Student: The target is a bacterial nucleic-acid-binding protein, with this sequence: MTGIDTNVLVRYITRDHPEQYKAAKRHLESNCTQEDPGYVNVIVLCELAWVLTTAYDAASEEVARVIDQLLRTRQLQIQCRDQVRSALAEHRDSRAGFPDCLIGHLNREEGAGETVTFDQDAAQMGRWRELEW

The starting binder is a nanobody: QVQLQESGGGLVQPGGSLRLSCAASGRTFVPYTESWFRQAPGKEREFVATAGRNGRIKFYADSVQGRFTVSRDNAKNTVYLQMNSLKPEDTAVYYCAIIPWSLLISDNDYWGQGTQVTVSS

Modelled complex:
Amino acid sequence: MTGIDTNVLVRYITRDHPEQYKAAKRHLESNCTQEDPGYVNVIVLCELAWVLTTAYDAASEEVARVIDQLLRTRQLQIQCRDQVRSALAEHRDSRAGFPDCLIGHLNREEGAGETVTFDQDAAQMGRWRELEW
Amino acid sequence: QVQLQESGGGLVQPGGSLRLSCAASGRTFVPYTESWFRQAPGKEREFVATAGRNGRIKFYADSVQGRFTVSRDNAKNTVYLQMNSLKPEDTAVYYCAIIPWSLLISDNDYWGQGTQVTVSS
């Protein structure tokens, strides 16, 4: 089982660098299998969302589509898959970014009663609270 | 469906310049990457340049680096390829392509019909 870095996913998804795409495709389609998957952790998922948004100007729905496709990719094992799936659903139903949604679901899984933030969009989610200052 | 129309090809002398345009029409339901490719007679189609969606992410083939510049006009939904210091080896049919973002489920790439660029004395 190999860990998959953010830039491998970016090259594979966007195909904006043909030589790096070719290498990423070979790894993800030939070396990764359902029996010996590539591993994608929650840090990579958050970084991917940020890179697509900031460097590639992806809209909220476009980021959601990419995360959904990752969850449907049988050669990939996604860390905290259930929490990622819940965060994706919340991201689609709110103004909060996918990483913030994932933070909340990961915290909730560990028994946190609420997540505190200075972010007004994130504070609109249930079990979040805006800190005053 | 997306339809692509290249324009701006022609005959130029070595050292000359051309600007190719690729106008896209129609809609896609997925994000995509826009790229330029070329094919010389008897050769395989080769990558030339990639235009990022907002113009920030650009990649060039080594053979054109420093001579070609890709840019995008989002208002016109048009990608440009500025080709400077043209050489006889740049002679080819130039294609623009729209490459949908896809993870292990292949959407079809969209290709224009191509525009001929000929660099000759």

Tutor: Every structure and every effect on binding here is computed, a judgment from how a structure prediction model rates the interface rather than a measurement.

Student: Numbering straight along each chain, what happens with the binder's Val30 to Glu and Thr33 to Glu in CDR1, plus Asn54 to Gln in CDR2?

Tutor: The modelled interaction gets much weaker, and no reliable pose emerges. In the starting design, our reference, Val30 rests on target Arg65, Asn54 on target Asp57, and Thr33 hydrogen-bonds to the target's Thr14 backbone while touching its Asp16. Glutamate near that aspartate could be repelled, but the substitutions are not tested separately.

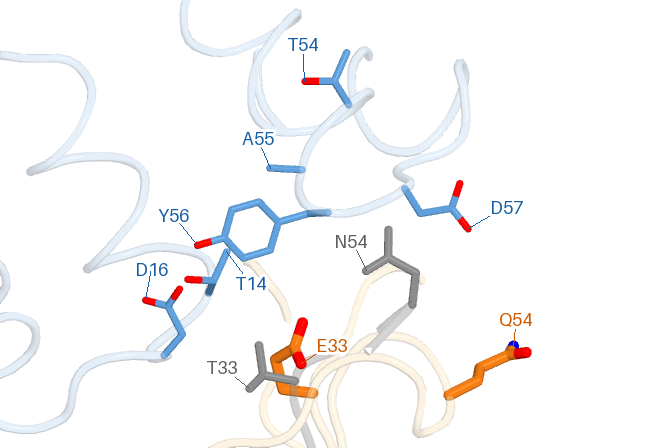
Thr33 to Glu and Asn54 to Gln near target Thr14, Asp16 and Asp57, with old side chains gray, new ones orange and target residues blue. Throughout, dashed lines are the polar contacts of just the one model drawn; the discussion ignores those that don't recur across predictions.

Student: What about Arg56 to Gly in CDR2 with Pro100 to Leu in CDR3?

Tutor: Predicted binding weakens. Arg56 hydrogen-bonds to the target's Thr54 backbone, whereas glycine makes no lasting contact. Leu100 gains a backbone hydrogen bond to target Arg15, but binder Thr50 loses its bond to target Asp16. Either substitution could be responsible.

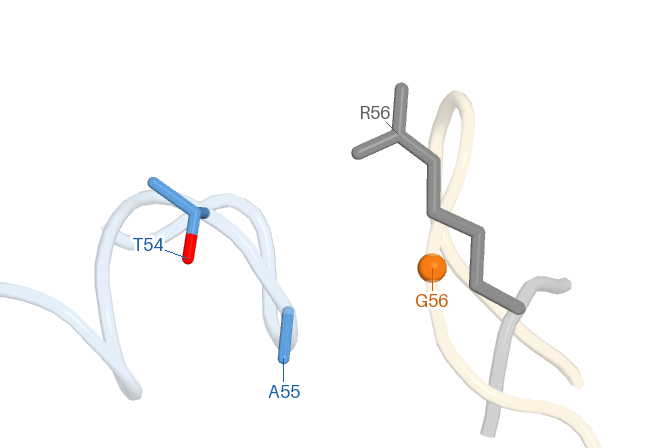
Arg56 to Gly, beside target Thr54 and Ala55.

Student: And Arg53 to Leu alone, in CDR2?

Tutor: That gives a far weaker modelled interaction, without a trustworthy pose. Arg53 forms a salt bridge with target Glu62. Leucine has no charge to offer, which suggests that this pairing helps anchor the loop.

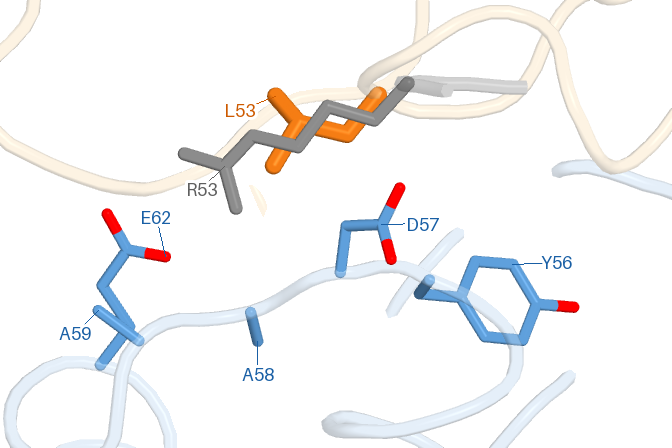
Arg53 to Leu, with target Tyr56, Asp57 and Glu62.

Student: How does Pro31 to Ile in CDR1 fare with Ile57 to Trp in CDR2?

Tutor: The predicted interaction weakens sharply, and the binder cannot be placed with confidence. In the reference, Pro31 lies against target Glu62, and Ile57 against target Ala55 and Tyr56. Both replacements are larger, so crowding at either site is plausible.

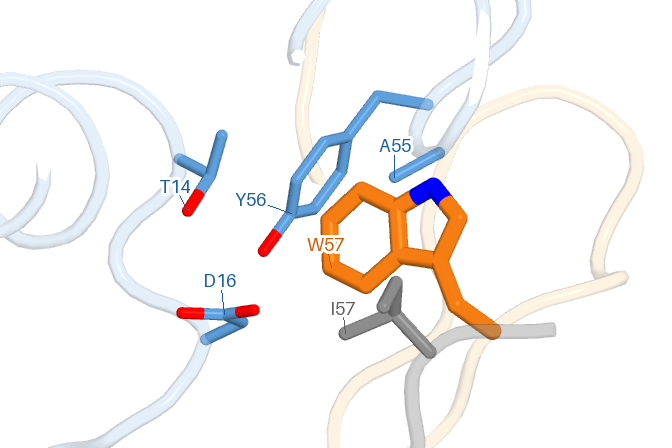
Ile57 to Trp, near target Ala55 and Tyr56.

Student: What does Leu104 to Thr do in CDR3?

Tutor: The modelled interaction is essentially unchanged, so the reference stays. Leu104 touches target Tyr12, Glu29 and Thr73, with a backbone hydrogen bond to Tyr12. Threonine keeps none of this, and binder Asp107 loses its salt bridge to target Arg65. Those contacts seem dispensable, or are offset by a new bond from the binder's Leu103 backbone to target Gln69.

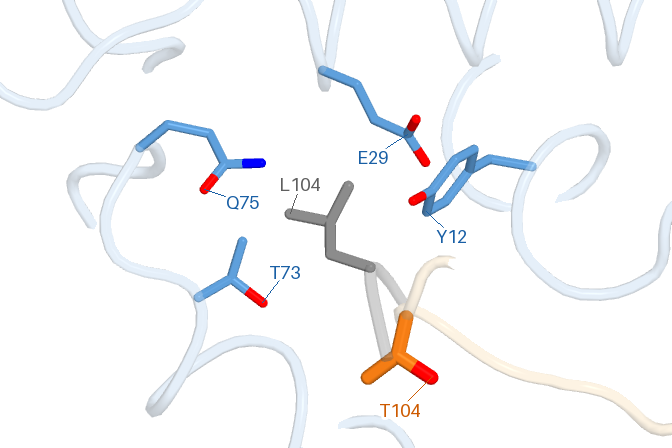
Leu104 to Thr, with target Tyr12, Glu29 and Thr73.

Student: And Pro31 to Ala by itself?

Tutor: The modelled interaction gets stronger, and this variant becomes the reference. Alanine touches target Glu62 just as proline does. The bond from binder Leu103 to target Gln69 appears again, but it also occurs without any improvement, so contacts explain little. Perhaps a small residue without proline's ring lets CDR1 settle more easily.

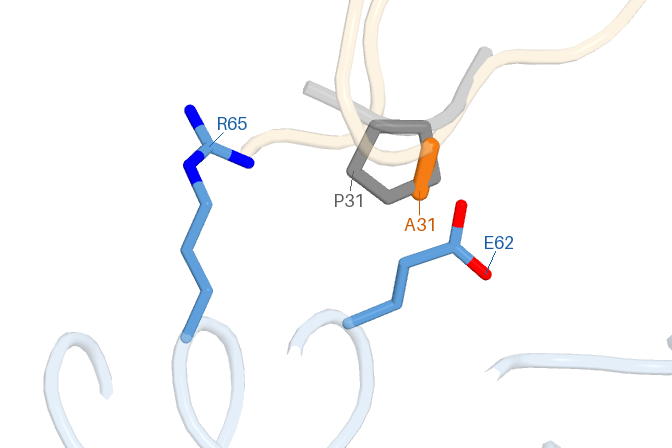
Pro31 to Ala, near target Glu62 and Arg65.

Student: What follows from Leu103 to Gly in CDR3?

Tutor: Binding is predicted to be weaker. Leucine nestles among target Tyr12, Ile13, Gln69 and Leu70, while glycine keeps only the backbone bond to Gln69. This largely hydrophobic patch probably needs a side chain to cover it.

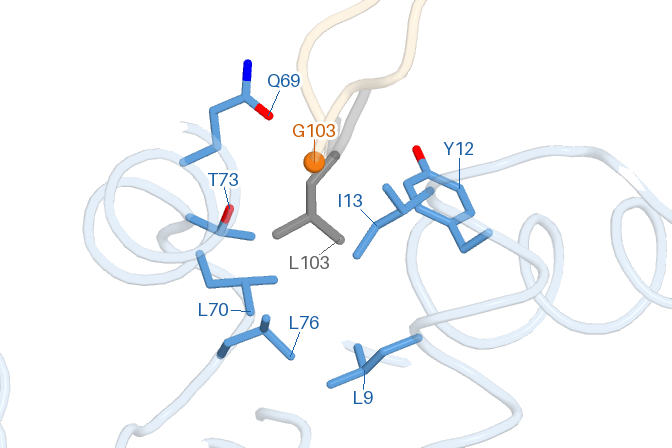
Leu103 to Gly, among target Tyr12, Ile13, Gln69 and Leu70.

Student: How about Gly52 to Ser in CDR2 with Ile99 to Leu in CDR3?

Tutor: Together they strengthen the modelled interaction, and both enter the reference. Serine reaches target Tyr56, where glycine has no stable contact, and leucine lies against target Arg15 as isoleucine does. Binder Pro100 gains a backbone bond to that arginine and binder Thr50 meets target Pro18, though a few other contacts go. The fit may be snugger, but neither substitution can be credited alone.

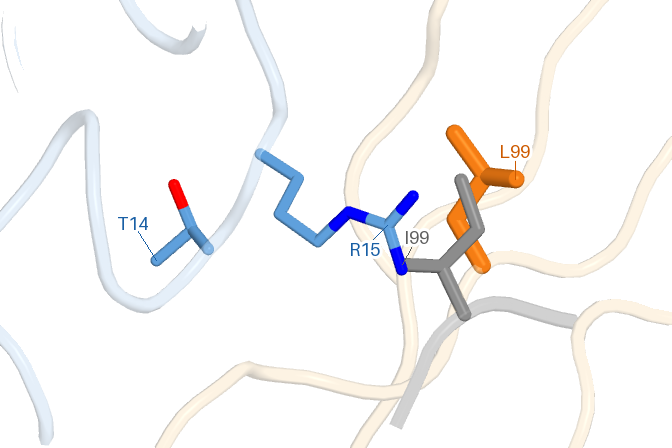
Ile99 to Leu, beside target Thr14 and Arg15.

Student: What happens with Thr33 to Val?

Tutor: The predicted interaction gets weaker. Valine still touches target Asp16 and adds target Arg15, but it cannot hydrogen-bond to the target's Thr14 backbone. Since the two side chains are nearly the same shape, the hydroxyl is the likely difference.

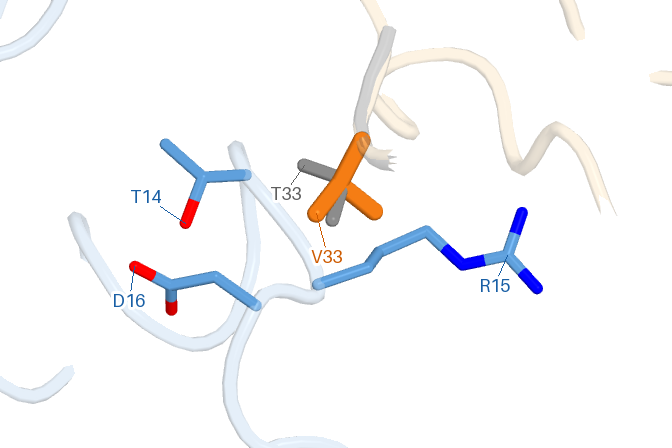
Thr33 to Val, with target Thr14, Arg15 and Asp16.

Student: And Thr50 to Ser and Ile57 to Leu in CDR2, with Leu104 to Phe?

Tutor: A much weaker modelled interaction results. Ser50 keeps the bond to the target's Asp16 backbone but loses target Pro18, and Leu57 keeps target Tyr56 while adding Ala55. Leu104, by now resting on target Arg65, gives way to a ring on target Thr73. Binder Asn54 and Arg56 both lose polar links to target Asp57, so CDR2 may be unsettled, though by which substitution is unclear.

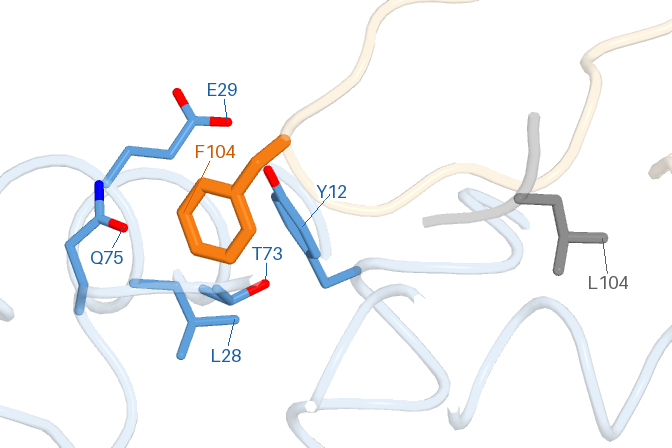
Leu104 to Phe near target Tyr12, Glu29 and Thr73, with the old binder laid onto the new pose.

Student: What about Ser102 to Leu in CDR3?

Tutor: Predicted binding falls steeply. Serine hydrogen-bonds to the target's Tyr12 backbone. Leucine loses that bond, although it keeps the backbone pairing with target Ile13 and touches target Tyr12, Arg15 and Tyr21. Binder Leu99 also comes away from Arg15. A small hydrogen-bonding side chain seems to suit this spot better than extra bulk.

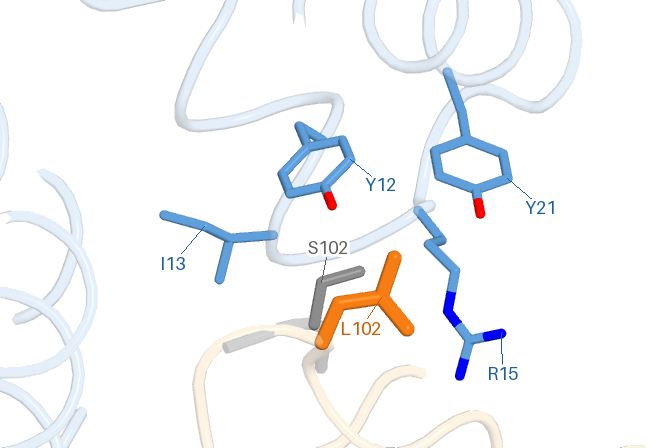
Ser102 to Leu, among target Tyr12, Ile13, Arg15 and Tyr21.

Student: How does Val30 to Gly do alongside Ile105 to Glu and Asp107 to Tyr in CDR3?

Tutor: The modelled interaction strengthens, and all three pass into the reference. Their own contacts hardly explain it: position 30 only grazes the target before and after, Glu105 just brushes target Arg65, and neither residue at 107 holds a contact. Binder Leu104, however, gains packing on target Glu62 and a backbone bond to Arg65, so the benefit may be indirect.

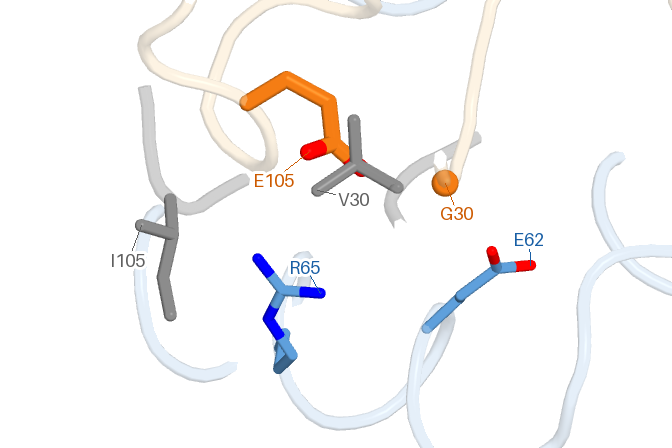
Val30 to Gly and Ile105 to Glu, near target Glu62 and Arg65.

Student: And Gly30 to Asn with Leu99 to Met?

Tutor: The interaction is predicted to be far weaker, and the pose shifts. Asn30 skims target Arg65 and Gln69 instead of Glu62, while methionine stays on target Arg15. Binder Tyr32 moves onto target Ile13, Tyr56 and Ala58, but binder Phe37 and Thr50 leave target Pro18, and Thr50 loses its bond to target Asp16. The new contacts apparently cannot make up for those lost.

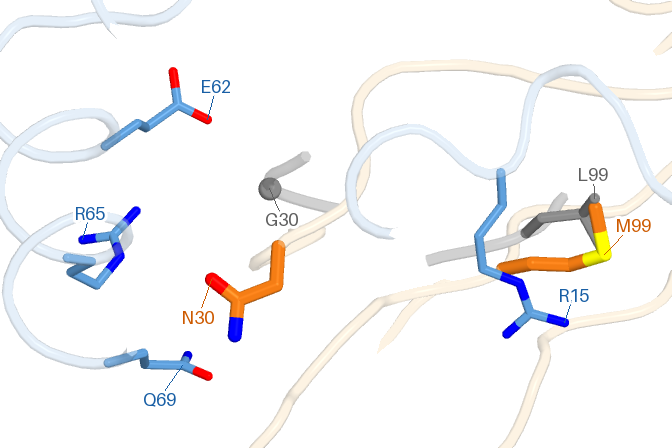
Leu99 to Met and Gly30 to Asn, with target Arg15, Glu62, Arg65 and Gln69.

Student: What does Trp101 to Phe do in CDR3?

Tutor: It leaves the modelled interaction much weaker. Tryptophan spans target Ile13, Thr14, Leu52, Tyr56 and Ala58, and phenylalanine reaches all but Ala58. The salt bridge from binder Arg53 to target Glu62 also goes, despite new hydrogen bonds elsewhere. The larger ring probably fills this mostly hydrophobic site and keeps neighbouring contacts aligned.

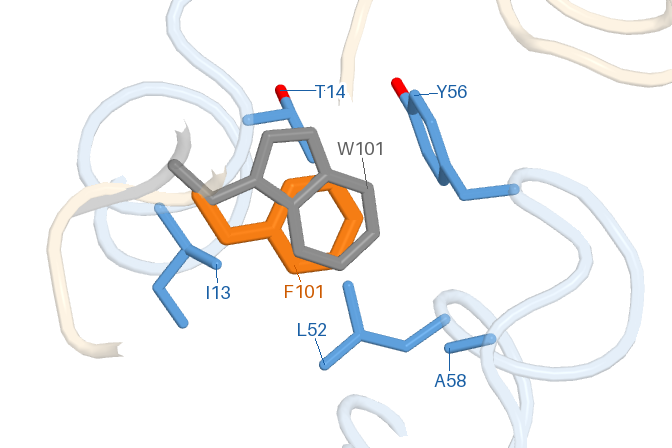
Trp101 to Phe, among target Ile13, Thr14, Leu52, Tyr56 and Ala58.

Student: What about Thr33 to Phe with Phe59 to Leu in CDR2?

Tutor: Predicted binding drops a long way, with no dependable pose. Phenylalanine at 33 lacks the hydroxyl that bonds to target Thr14, and leucine at 59 replaces a ring lying on target Arg11, Asp16 and His17. The valine result makes position 33 a suspect, but either could contribute.

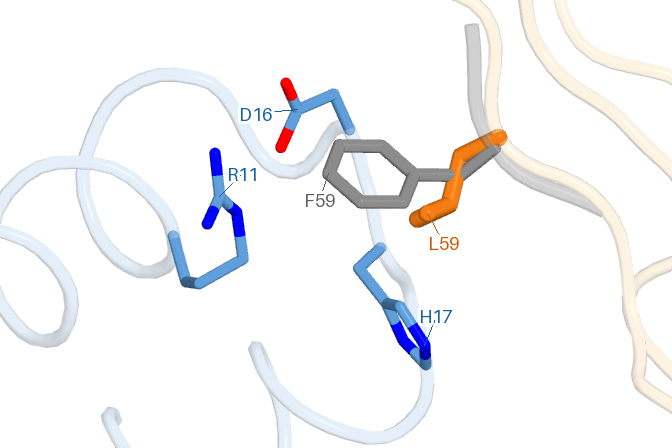
Phe59 to Leu near target Arg11, Asp16 and His17, with the variant laid onto the earlier design's pose.

Student: And Gly30 to Ser with Asn54 to Lys?

Tutor: The modelled interaction gets weaker. Ser30, like glycine, makes only glancing contact. Asn54 hydrogen-bonds to the target's Ala55 backbone and to its Asp57, whereas lysine merely rests against Asp57, forming no salt bridge despite the opposite charge. Those lost bonds are a plausible cause, though serine may share in it.

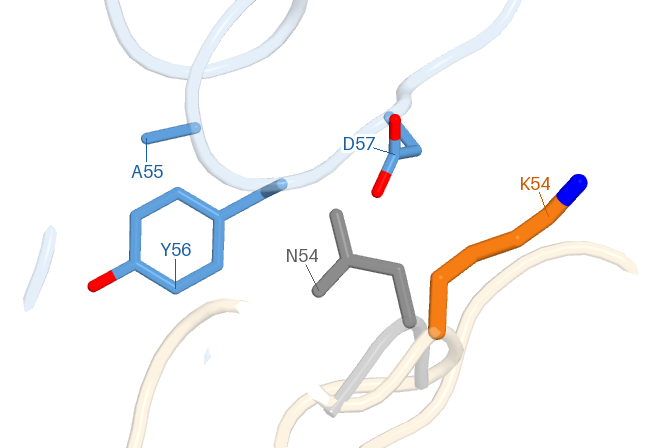
Asn54 to Lys, with target Ala55, Tyr56 and Asp57.

Student: How does Leu99 to Asp fare?

Tutor: The predicted interaction is far weaker, and no convincing pose remains. Leucine packs against target Arg15, so aspartate might look like a natural partner. But arginine also has a hydrocarbon stem, and the result suggests that nonpolar packing is what matters here. Binder Asp109 already pairs with the charge.

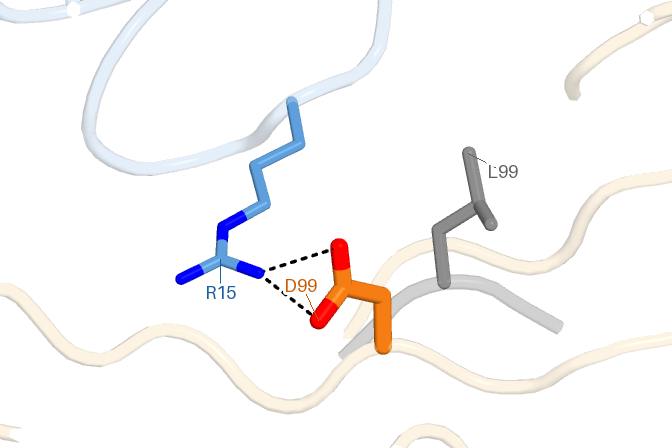
Leu99 to Asp, beside target Arg15.

Student: What about Thr50 to Ile with Ser102 to Glu?

Tutor: The pair weakens the modelled interaction. Ile50 still touches target Asp16 but loses the bond to its backbone and the contact with target Pro18. Glu102 gains a hydrogen bond to target Tyr21 and a salt bridge with target Lys25, yet gives up the bond to the target's Tyr12 backbone and sits near the like charge of target Glu29. Losing either hydroxyl could outweigh the gains.

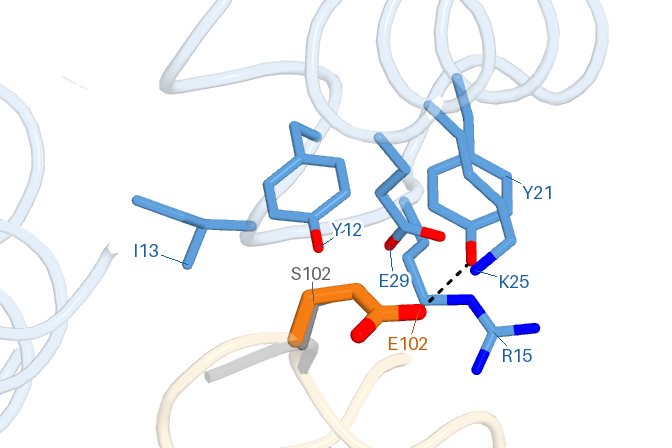
Ser102 to Glu, with target Tyr12, Tyr21, Lys25 and Glu29.

Student: Which design comes out best overall?

Tutor: The one carrying Val30 to Gly, Pro31 to Ala, Gly52 to Ser, Ile99 to Leu, Ile105 to Glu and Asp107 to Tyr. Its modelled interaction is far stronger than the starting design's, and its interface is predicted with confidence.

Its sequence is: QVQLQESGGGLVQPGGSLRLSCAASGRTFGAYTESWFRQAPGKEREFVATASRNGRIKFYADSVQGRFTVSRDNAKNTVYLQMNSLKPEDTAVYYCAILPWSLLESYNDYWGQGTQVTVSS

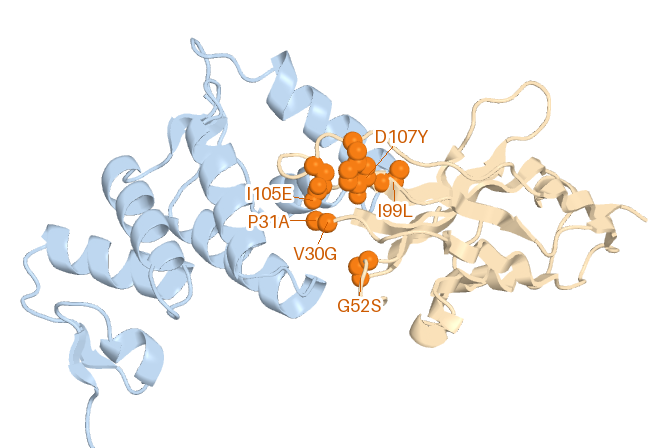
The whole final complex, with the target pale blue, the binder pale orange and side chains that differ from the start as orange spheres.

Student: So what does this target want from a binder?

Tutor: The predictions favor a hydrophobic CDR3 core: Trp101 against target Ile13, Leu52 and Tyr56, Leu103 against target Tyr12 and Leu70, and a nonpolar residue such as Leu99 along target Arg15. Around it, they favor small hydroxyl side chains, binder Thr33 and Ser102, bonding to the target's backbone, and binder Arg53 pairing with target Glu62. Alanine is preferred to proline at binder position 31.

Evidence from combined substitutions also supports, less firmly, keeping binder Thr50 and Phe59 by target Asp16, and binder Asn54 and Arg56 by target Asp57.

The predictions argue against shrinking binder positions 101 or 103, removing the charge at 53, putting an acid at 99, or trading the hydroxyls at 33 and 102 for nonpolar groups, even when the replacement touches more of the target.